The starting design was an 88-residue, four-helix minibinder against a winged helix-turn-helix domain-containing protein from an unclassified Thermosynechococcus.

Target sequence: MTQNNLKKSRGNLGRLPRGKGTPNREYYRPILRVLARRGGSGRTADVLEEVYEEVQEILTEADLQPVPSGNEPCWRDTARWARDDMVKNGLLKSGSPYGTWEISEKGYQYLQDHDQDQDRV

Starting design: MSNLSEEERAKKAIELLEKIAKLAEESQKAGGDPKIQAQIEALEKELIELFKGMKPGQPELLKKIDKIKDDIHVDNPELRKARYAVDQ

Predicted starting complex, target first:
Amino acid sequence: MTQNNLKKSRGNLGRLPRGKGTPNREYYRPILRVLARRGGSGRTADVLEEVYEEVQEILTEADLQPVPSGNEPCWRDTARWARDDMVKNGLLKSGSPYGTWEISEKGYQYLQDHDQDQDRV
Amino acid sequence: MSNLSEEERAKKAIELLEKIAKLAEESQKAGGDPKIQAQIEALEKELIELFKGMKPGQPELLKKIDKIKDDIHVDNPELRKARYAVDQ
Repeated sequence: MTQNNLKKSRGNLGRLPRGKGTPNREYYRPILRVLARRGGSGRTADVLEEVYEEVQEILTEADLQPVPSGNEPCWRDTARWARDDMVKNGLLKSGSPYGTWEISEKGYQYLQDHDQDQDRV
Repeated sequence: MSNLSEEERAKKAIELLEKIAKLAEESQKAGGDPKIQAQIEALEKELIELFKGMKPGQPELLKKIDKIKDDIHVDNPELRKARYAVDQ
């Protein structure tokens, strides 16, 4: 499927919408950028506020709907699941203080690898 | 047949969250401690079980529960599911 690379594939053309929301992996770079910008760590709520500022243009209607818990929009829950994945795969540190997210050395490298290619639009 | 009224269940949940808040503070000061994390997880399991039997009869207390959860950044997925089920 070919699209104008300057616009990037914000929609999943030709794919079934899964929860009709932004996929977990789209939060990786925003989370890493926010943490790097903050000196390597941040409190969950503060990180999520800054992540929202970075992703709000790509959020869909489904991302803004409340989760089954009823307390928060789906994008926020998805971002927390993305964080959990990132701890498991080493992009974020394990054993961080409660309520604190920390970028790992691998996370900095991931950010360098993908943000150096950021202009691949 | 419950030994706890809905008000008592909600107040117990607040009590558990306040204990978690104190442990979260200790975790932050310690720079992350597996013993503290294990204590928090145990309290979260108690809270999950408490929510499973709870009904939405105490909206003011439920708002306080949610505020504490947000203030201390509780994001345990099973806890969120259990809390949601109260509203159903």

Binder helices 1 and 2 enclosed the target's loop residue Tyr98: Ala24 and Ile40 packed against it, Glu44 hydrogen-bonded to it, and Ser27 and Gln28 bonded to its backbone. A binder loop carrying His73 crossed the target's Arg43, Thr44 and Ala45. From helix 4, Pro77 rested on the target's Trp81, and the binder's Arg80 formed salt bridges with the target's Glu72 and Asp77.

All structures and outcomes here came from computer prediction, with nothing measured in an assay. Each mutant was built on, and compared with, the incumbent, the best design up to that point. Mutated positions always belong to the binder.

## Mutant 1: helix 1 and the loop

Ser27Pro with Val74Arg came out behind in the prediction. Ser27 had bonded to the backbone of the target's Tyr98, and Val74 had used its own backbone to bond to the target's Arg80. The mutant could not be placed reliably. Proline may have distorted the helix, or the new arginine may have been repelled by the target's arginines.

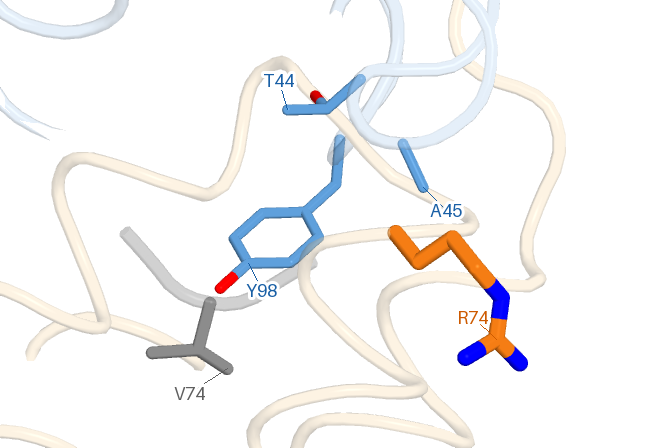
Val74Arg overlaid on the earlier pose near target Thr44, Ala45 and Tyr98, with the old side chain gray, the new one orange and target residues blue. Dashes in these pictures mark polar contacts in a single prediction; only those that persist from model to model count as bonds in the text.

## Mutant 2: two loop positions

Predicted binding was reduced by Gly32Leu plus Asp75Trp. Gly32 had only grazed the target's Gly95 to Pro97, and Asp75 its Arg80 and Trp101. No dependable pose emerged, perhaps because one of these sites had little room for bulk.

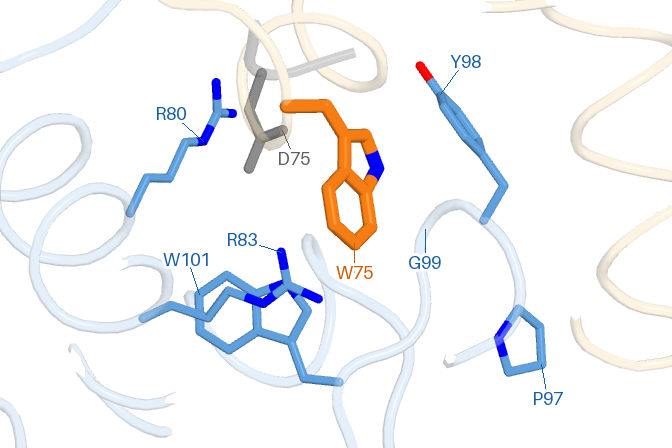
Asp75Trp overlaid on the earlier pose near target Arg80, Arg83 and Trp101.

## Mutant 3: position 28

Gln28Arg left predicted binding essentially unchanged. Glutamine had hydrogen-bonded to the target's Arg43 and Tyr98 backbone while packing on Pro97. Arginine gave up those bonds and lay against Pro97 and Arg43, despite sharing the latter's charge. The binder's His73 also gained a bond to the backbone of the target's Ala45, so gains and losses may have cancelled.

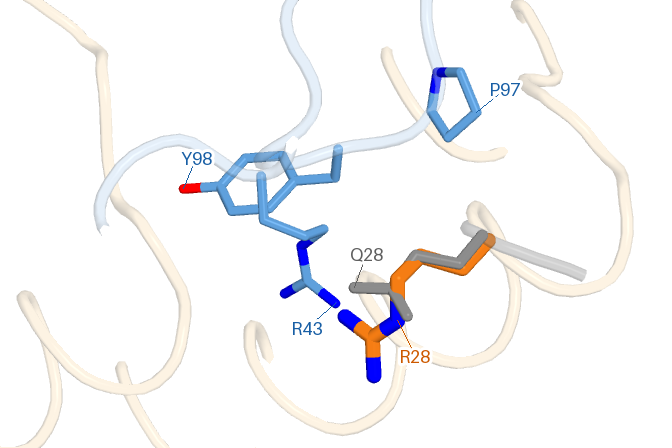
Gln28Arg beside target Arg43, Pro97 and Tyr98.

## Mutant 4: helices 2 and 4

The mutant carrying Glu44Lys and Arg80Ala came out behind in the prediction. It removed both the glutamate that bonded to the target's Tyr98 and the arginine that paired with the target's Glu72 and Asp77. Its placement was uncertain, and either loss could have been responsible.

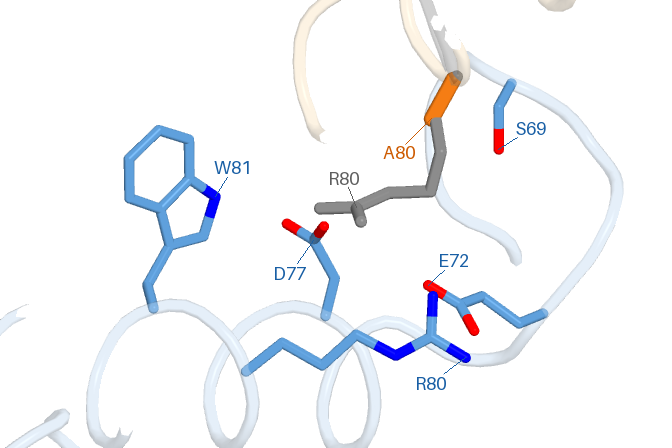
Arg80Ala overlaid on the earlier pose near target Glu72, Asp77 and Arg80.

## Mutant 5: position 73

With His73Leu, predicted binding stayed about level. Histidine had bonded to the target's Arg43 and packed against Thr44 and Ala45, whereas leucine made no lasting contact. The binder shifted, bringing its Glu44 and Ile72 backbone against the target's Tyr98, and its Val74 against the target's Arg80. Those contacts may have compensated.

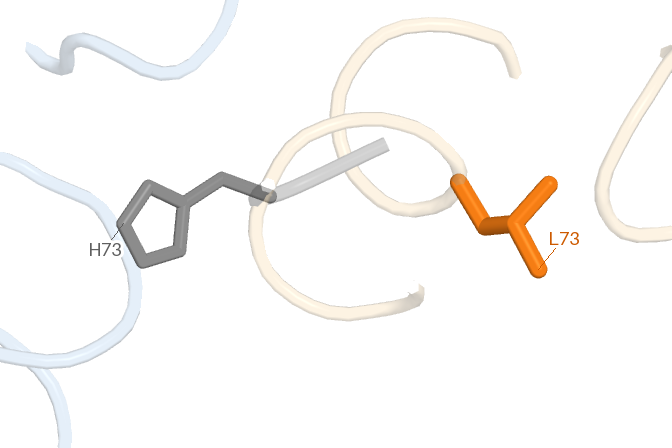
His73Leu with the old binder overlaid on the new pose, and no target residue near enough to draw.

## Mutant 6: position 40

Ile40Val made no real difference to predicted binding. Valine is one carbon smaller but still packed against the target's Tyr98, so either branched hydrophobic side chain seemed adequate beside the ring.

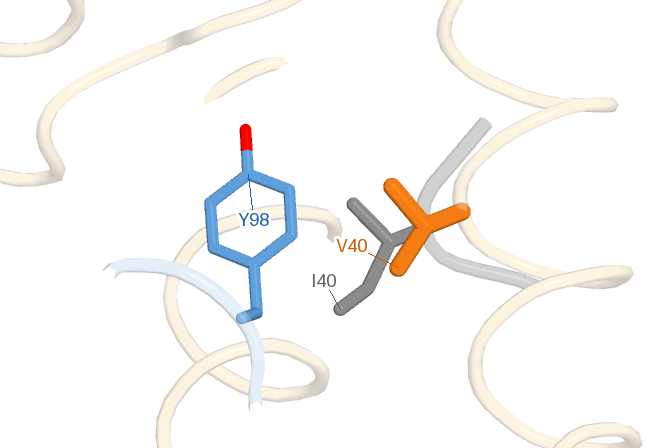
Ile40Val beside target Tyr98.

## Mutant 7: position 27

Ser27Asp came out ahead in the prediction and became the incumbent. Aspartate kept the hydrogen bond to the backbone of the target's Tyr98, and the binder's Gln37 gained bonds to the backbone of the target's Gly95 and Ser96. A carboxylate is a strong acceptor for a backbone NH, and it may have seated this loop more firmly between helices 1 and 2.

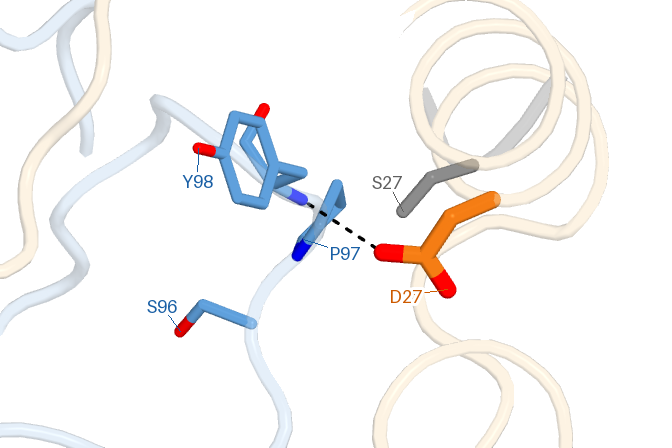
Ser27Asp beside target Ser96, Pro97 and Tyr98.

## Mutant 8: position 75

Predicted binding was about the same after Asp75Ala. In the incumbent, Asp75 formed a salt bridge with the target's Arg80; alanine merely brushed the target's Arg83 and Tyr98. The binder's His73 picked up packing against the target's Arg43, and the bridge appeared dispensable in this setting.

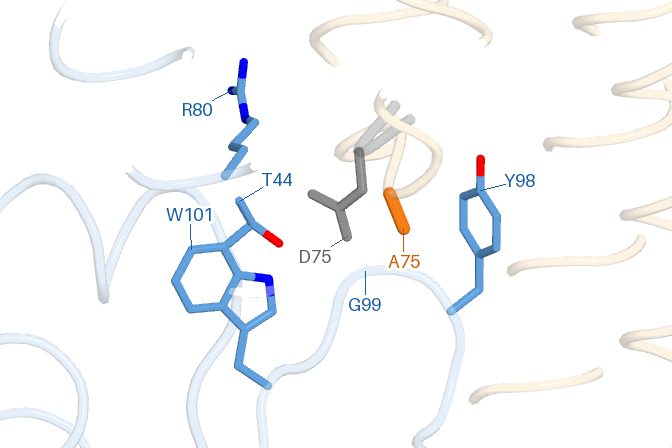
Asp75Ala near target Thr44, Arg80 and Trp101.

## Mutant 9: helix 2 and the loop

Gln37Tyr with Asp75Arg came out far behind in the prediction, with no trustworthy pose. Tyrosine replaced the amide that bonded to the target's Gly95 and Ser96 backbone, while arginine reversed the charge facing the target's Arg80. Since alanine had been tolerated at 75, losing the salt bridge alone was an unlikely cause. Repulsion, crowding or the change at 37 remained possible.

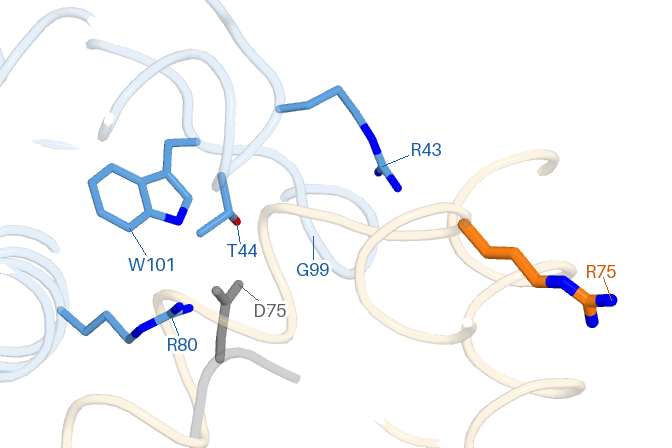
Asp75Arg overlaid on the earlier pose near target Arg43, Arg80 and Trp101.

## Mutant 10: position 27

Asp27Asn sharply reduced predicted binding. Aspartate had bonded to the backbone of the target's Tyr98, and with asparagine the complex could not be modelled with confidence. The two are nearly the same shape, which suggested that the charge helped or that the amide's NH2 fitted poorly. Neutral serine had worked here, so charge was not an absolute requirement.

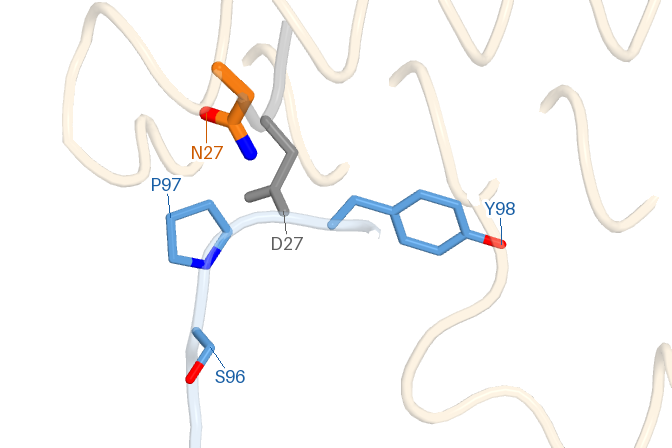
Asp27Asn beside target Ser96, Pro97 and Tyr98.

## Mutant 11: helix 1 and the following loop

Together, Ile20Tyr and Gly31Val caused a large drop in predicted binding. Ile20 had lightly touched the target's Tyr98, and Gly31 its Pro97. No reliable pose remained. Extra bulk may have crowded the target loop, or valine may have disfavored a turn that glycine allowed.

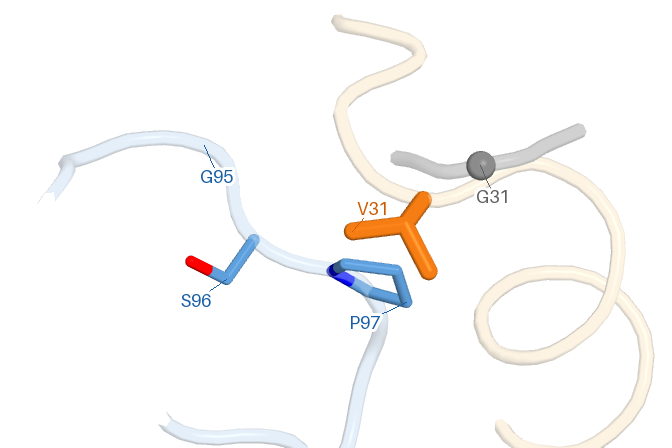
Gly31Val overlaid on the earlier pose near target Gly95, Ser96 and Pro97.

## Mutant 12: position 72

Ile72Val finished roughly even in the prediction. Isoleucine, in helix 3, had only skimmed the target's Tyr98, and valine stayed similarly marginal near Arg43, Tyr98 and Gly99. The binder's Ile20 and Glu44 gained packing against Tyr98, and its His73 against Arg43, without a clear benefit.

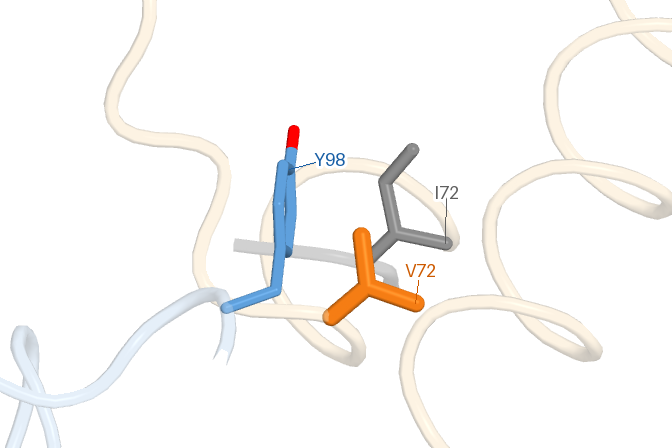
Ile72Val beside target Tyr98.

## Mutant 13: position 87

Asp87Val left predicted binding much as it was. Valine packed against the target's Pro68 and Ser69, which aspartate had hardly reached, and the binder's Asp66 met the target's Asn71. Added packing at this end of helix 4 seemed to count for little.

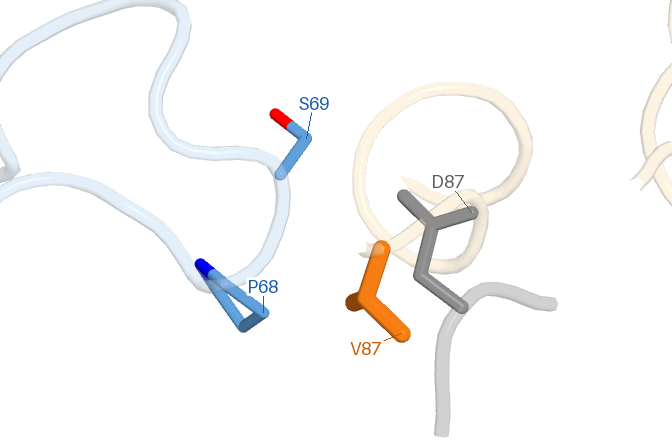
Asp87Val beside target Pro68 and Ser69.

## Mutant 14: helices 1 and 3

Predicted binding was improved by Gln28Arg with Asp70Glu, and this mutant became the incumbent. Arg28 again lost glutamine's bond to the target's Tyr98 backbone and lay against Arg43 and Pro97. Asp70 had made no stable contact, but the longer glutamate reached the target's Arg76 to form a salt bridge. The binder's Ile20 gained packing on the target's Tyr98 and its His73 gained contacts with Arg43 and the Ala45 backbone, while its Pro77 lost contact with the target's Asp84.

Gln28Arg alone had been neutral, which made the new salt bridge an attractive explanation. That test preceded Ser27Asp, however, and Asp70Glu was never tried alone, so the credit stayed with the pair.

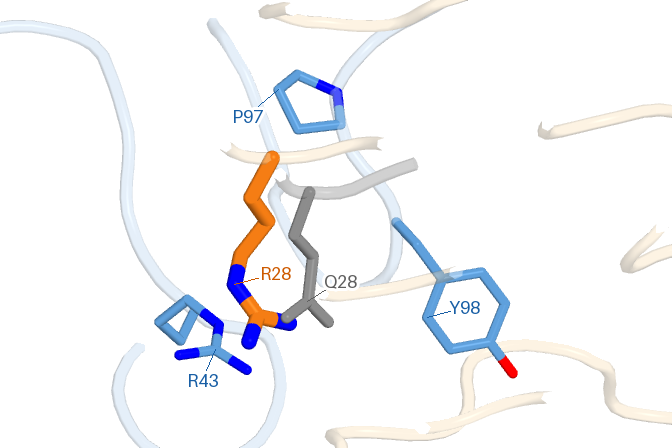
Gln28Arg beside target Arg43, Pro97 and Tyr98.

## Mutant 15: helix 1 and the loop

Asp27Met plus Asp75Ala fell far behind in the prediction and gave no convincing pose. Methionine was poorly suited to replace aspartate's bond to the target's Tyr98 backbone. Although Asp75Ala had been tolerated earlier, Asp75 now did more, bonding to the target's Thr44 and Trp101 and pairing with its Arg80 and Arg83. Both mutations could therefore have contributed.

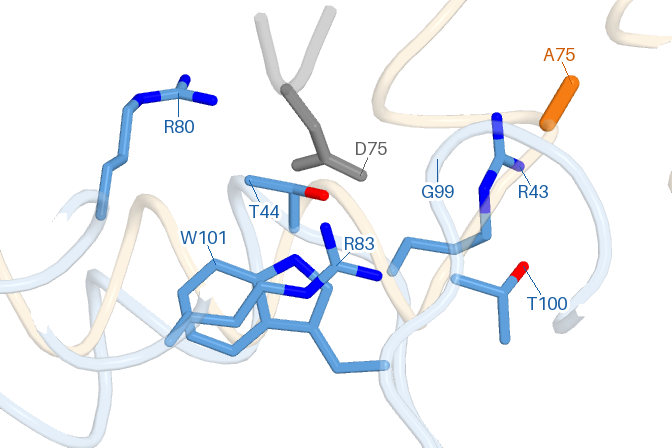
Asp75Ala overlaid on the earlier pose near target Thr44, Arg80, Arg83 and Trp101.

## Mutant 16: position 77

Pro77Met came out far ahead in the prediction and took over as the incumbent. Proline had packed only against the target's Trp81. Methionine covered both Trp81 and the target's Arg80, and the binder's Lys81 also settled against Trp81. The long, flexible, nonpolar side chain probably buried more of the indole ring and the neighboring arginine's aliphatic stem.

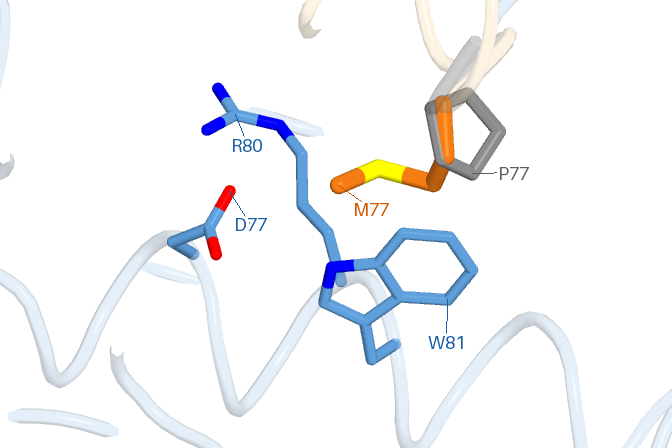
Pro77Met near target Asp77, Arg80 and Trp81, with the old binder overlaid on the new pose.

## The final design and what the target favored

Mutant 16 was the best overall, carrying Ser27Asp, Gln28Arg, Asp70Glu and Pro77Met. Its interface was modelled with confidence, and its predicted binding was far better than that of the start.

Final design: MSNLSEEERAKKAIELLEKIAKLAEEDRKAGGDPKIQAQIEALEKELIELFKGMKPGQPELLKKIDKIKEDIHVDNMELRKARYAVDQ

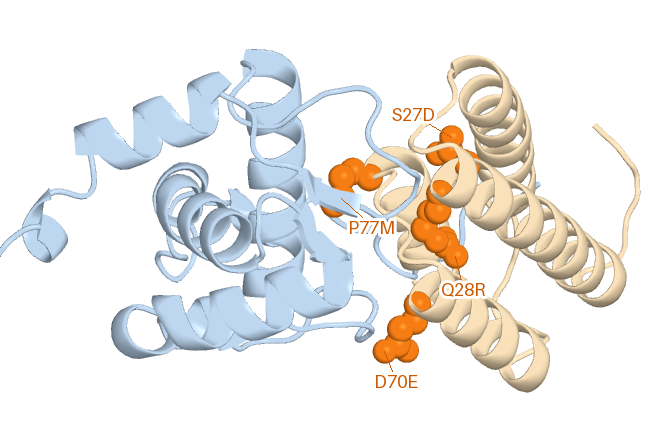
The final complex, with the target pale blue, the binder pale orange and side chains that differ from the start as orange spheres.

The predictions favored a binder that gripped two aromatic sites on the target. At Tyr98, that meant small or branched hydrophobic residues at binder positions 20, 24, 40 and 72, with Glu44 supplying a hydrogen bond. The backbone of the same target loop was held by Gln37 and by position 27, where aspartate beat serine and asparagine did much worse. At the target's Trp81, the preference was for a long nonpolar side chain, Met77, supported by the binder's Lys81.

Between these sites, the binder's Asp75 bonded to the target's Thr44 and Trp101, while the binder's Arg80 paired with the target's Glu72. Arg28 and Glu70 were favored as a pair, although the Glu70 salt bridge was not among the final contacts. Positions 40, 72, 73 and 87 tolerated the substitutions tried.

The clearest thing to avoid was asparagine at 27. The predictions also argued against proline or methionine there, added bulk at 20, 31, 32, 37 or 75, arginine at 74 or 75 facing the target's basic patch, and replacing the binder's Glu44 and Arg80. Those warnings all came from double mutants, so they applied more firmly to the pairs tested than to any one mutation.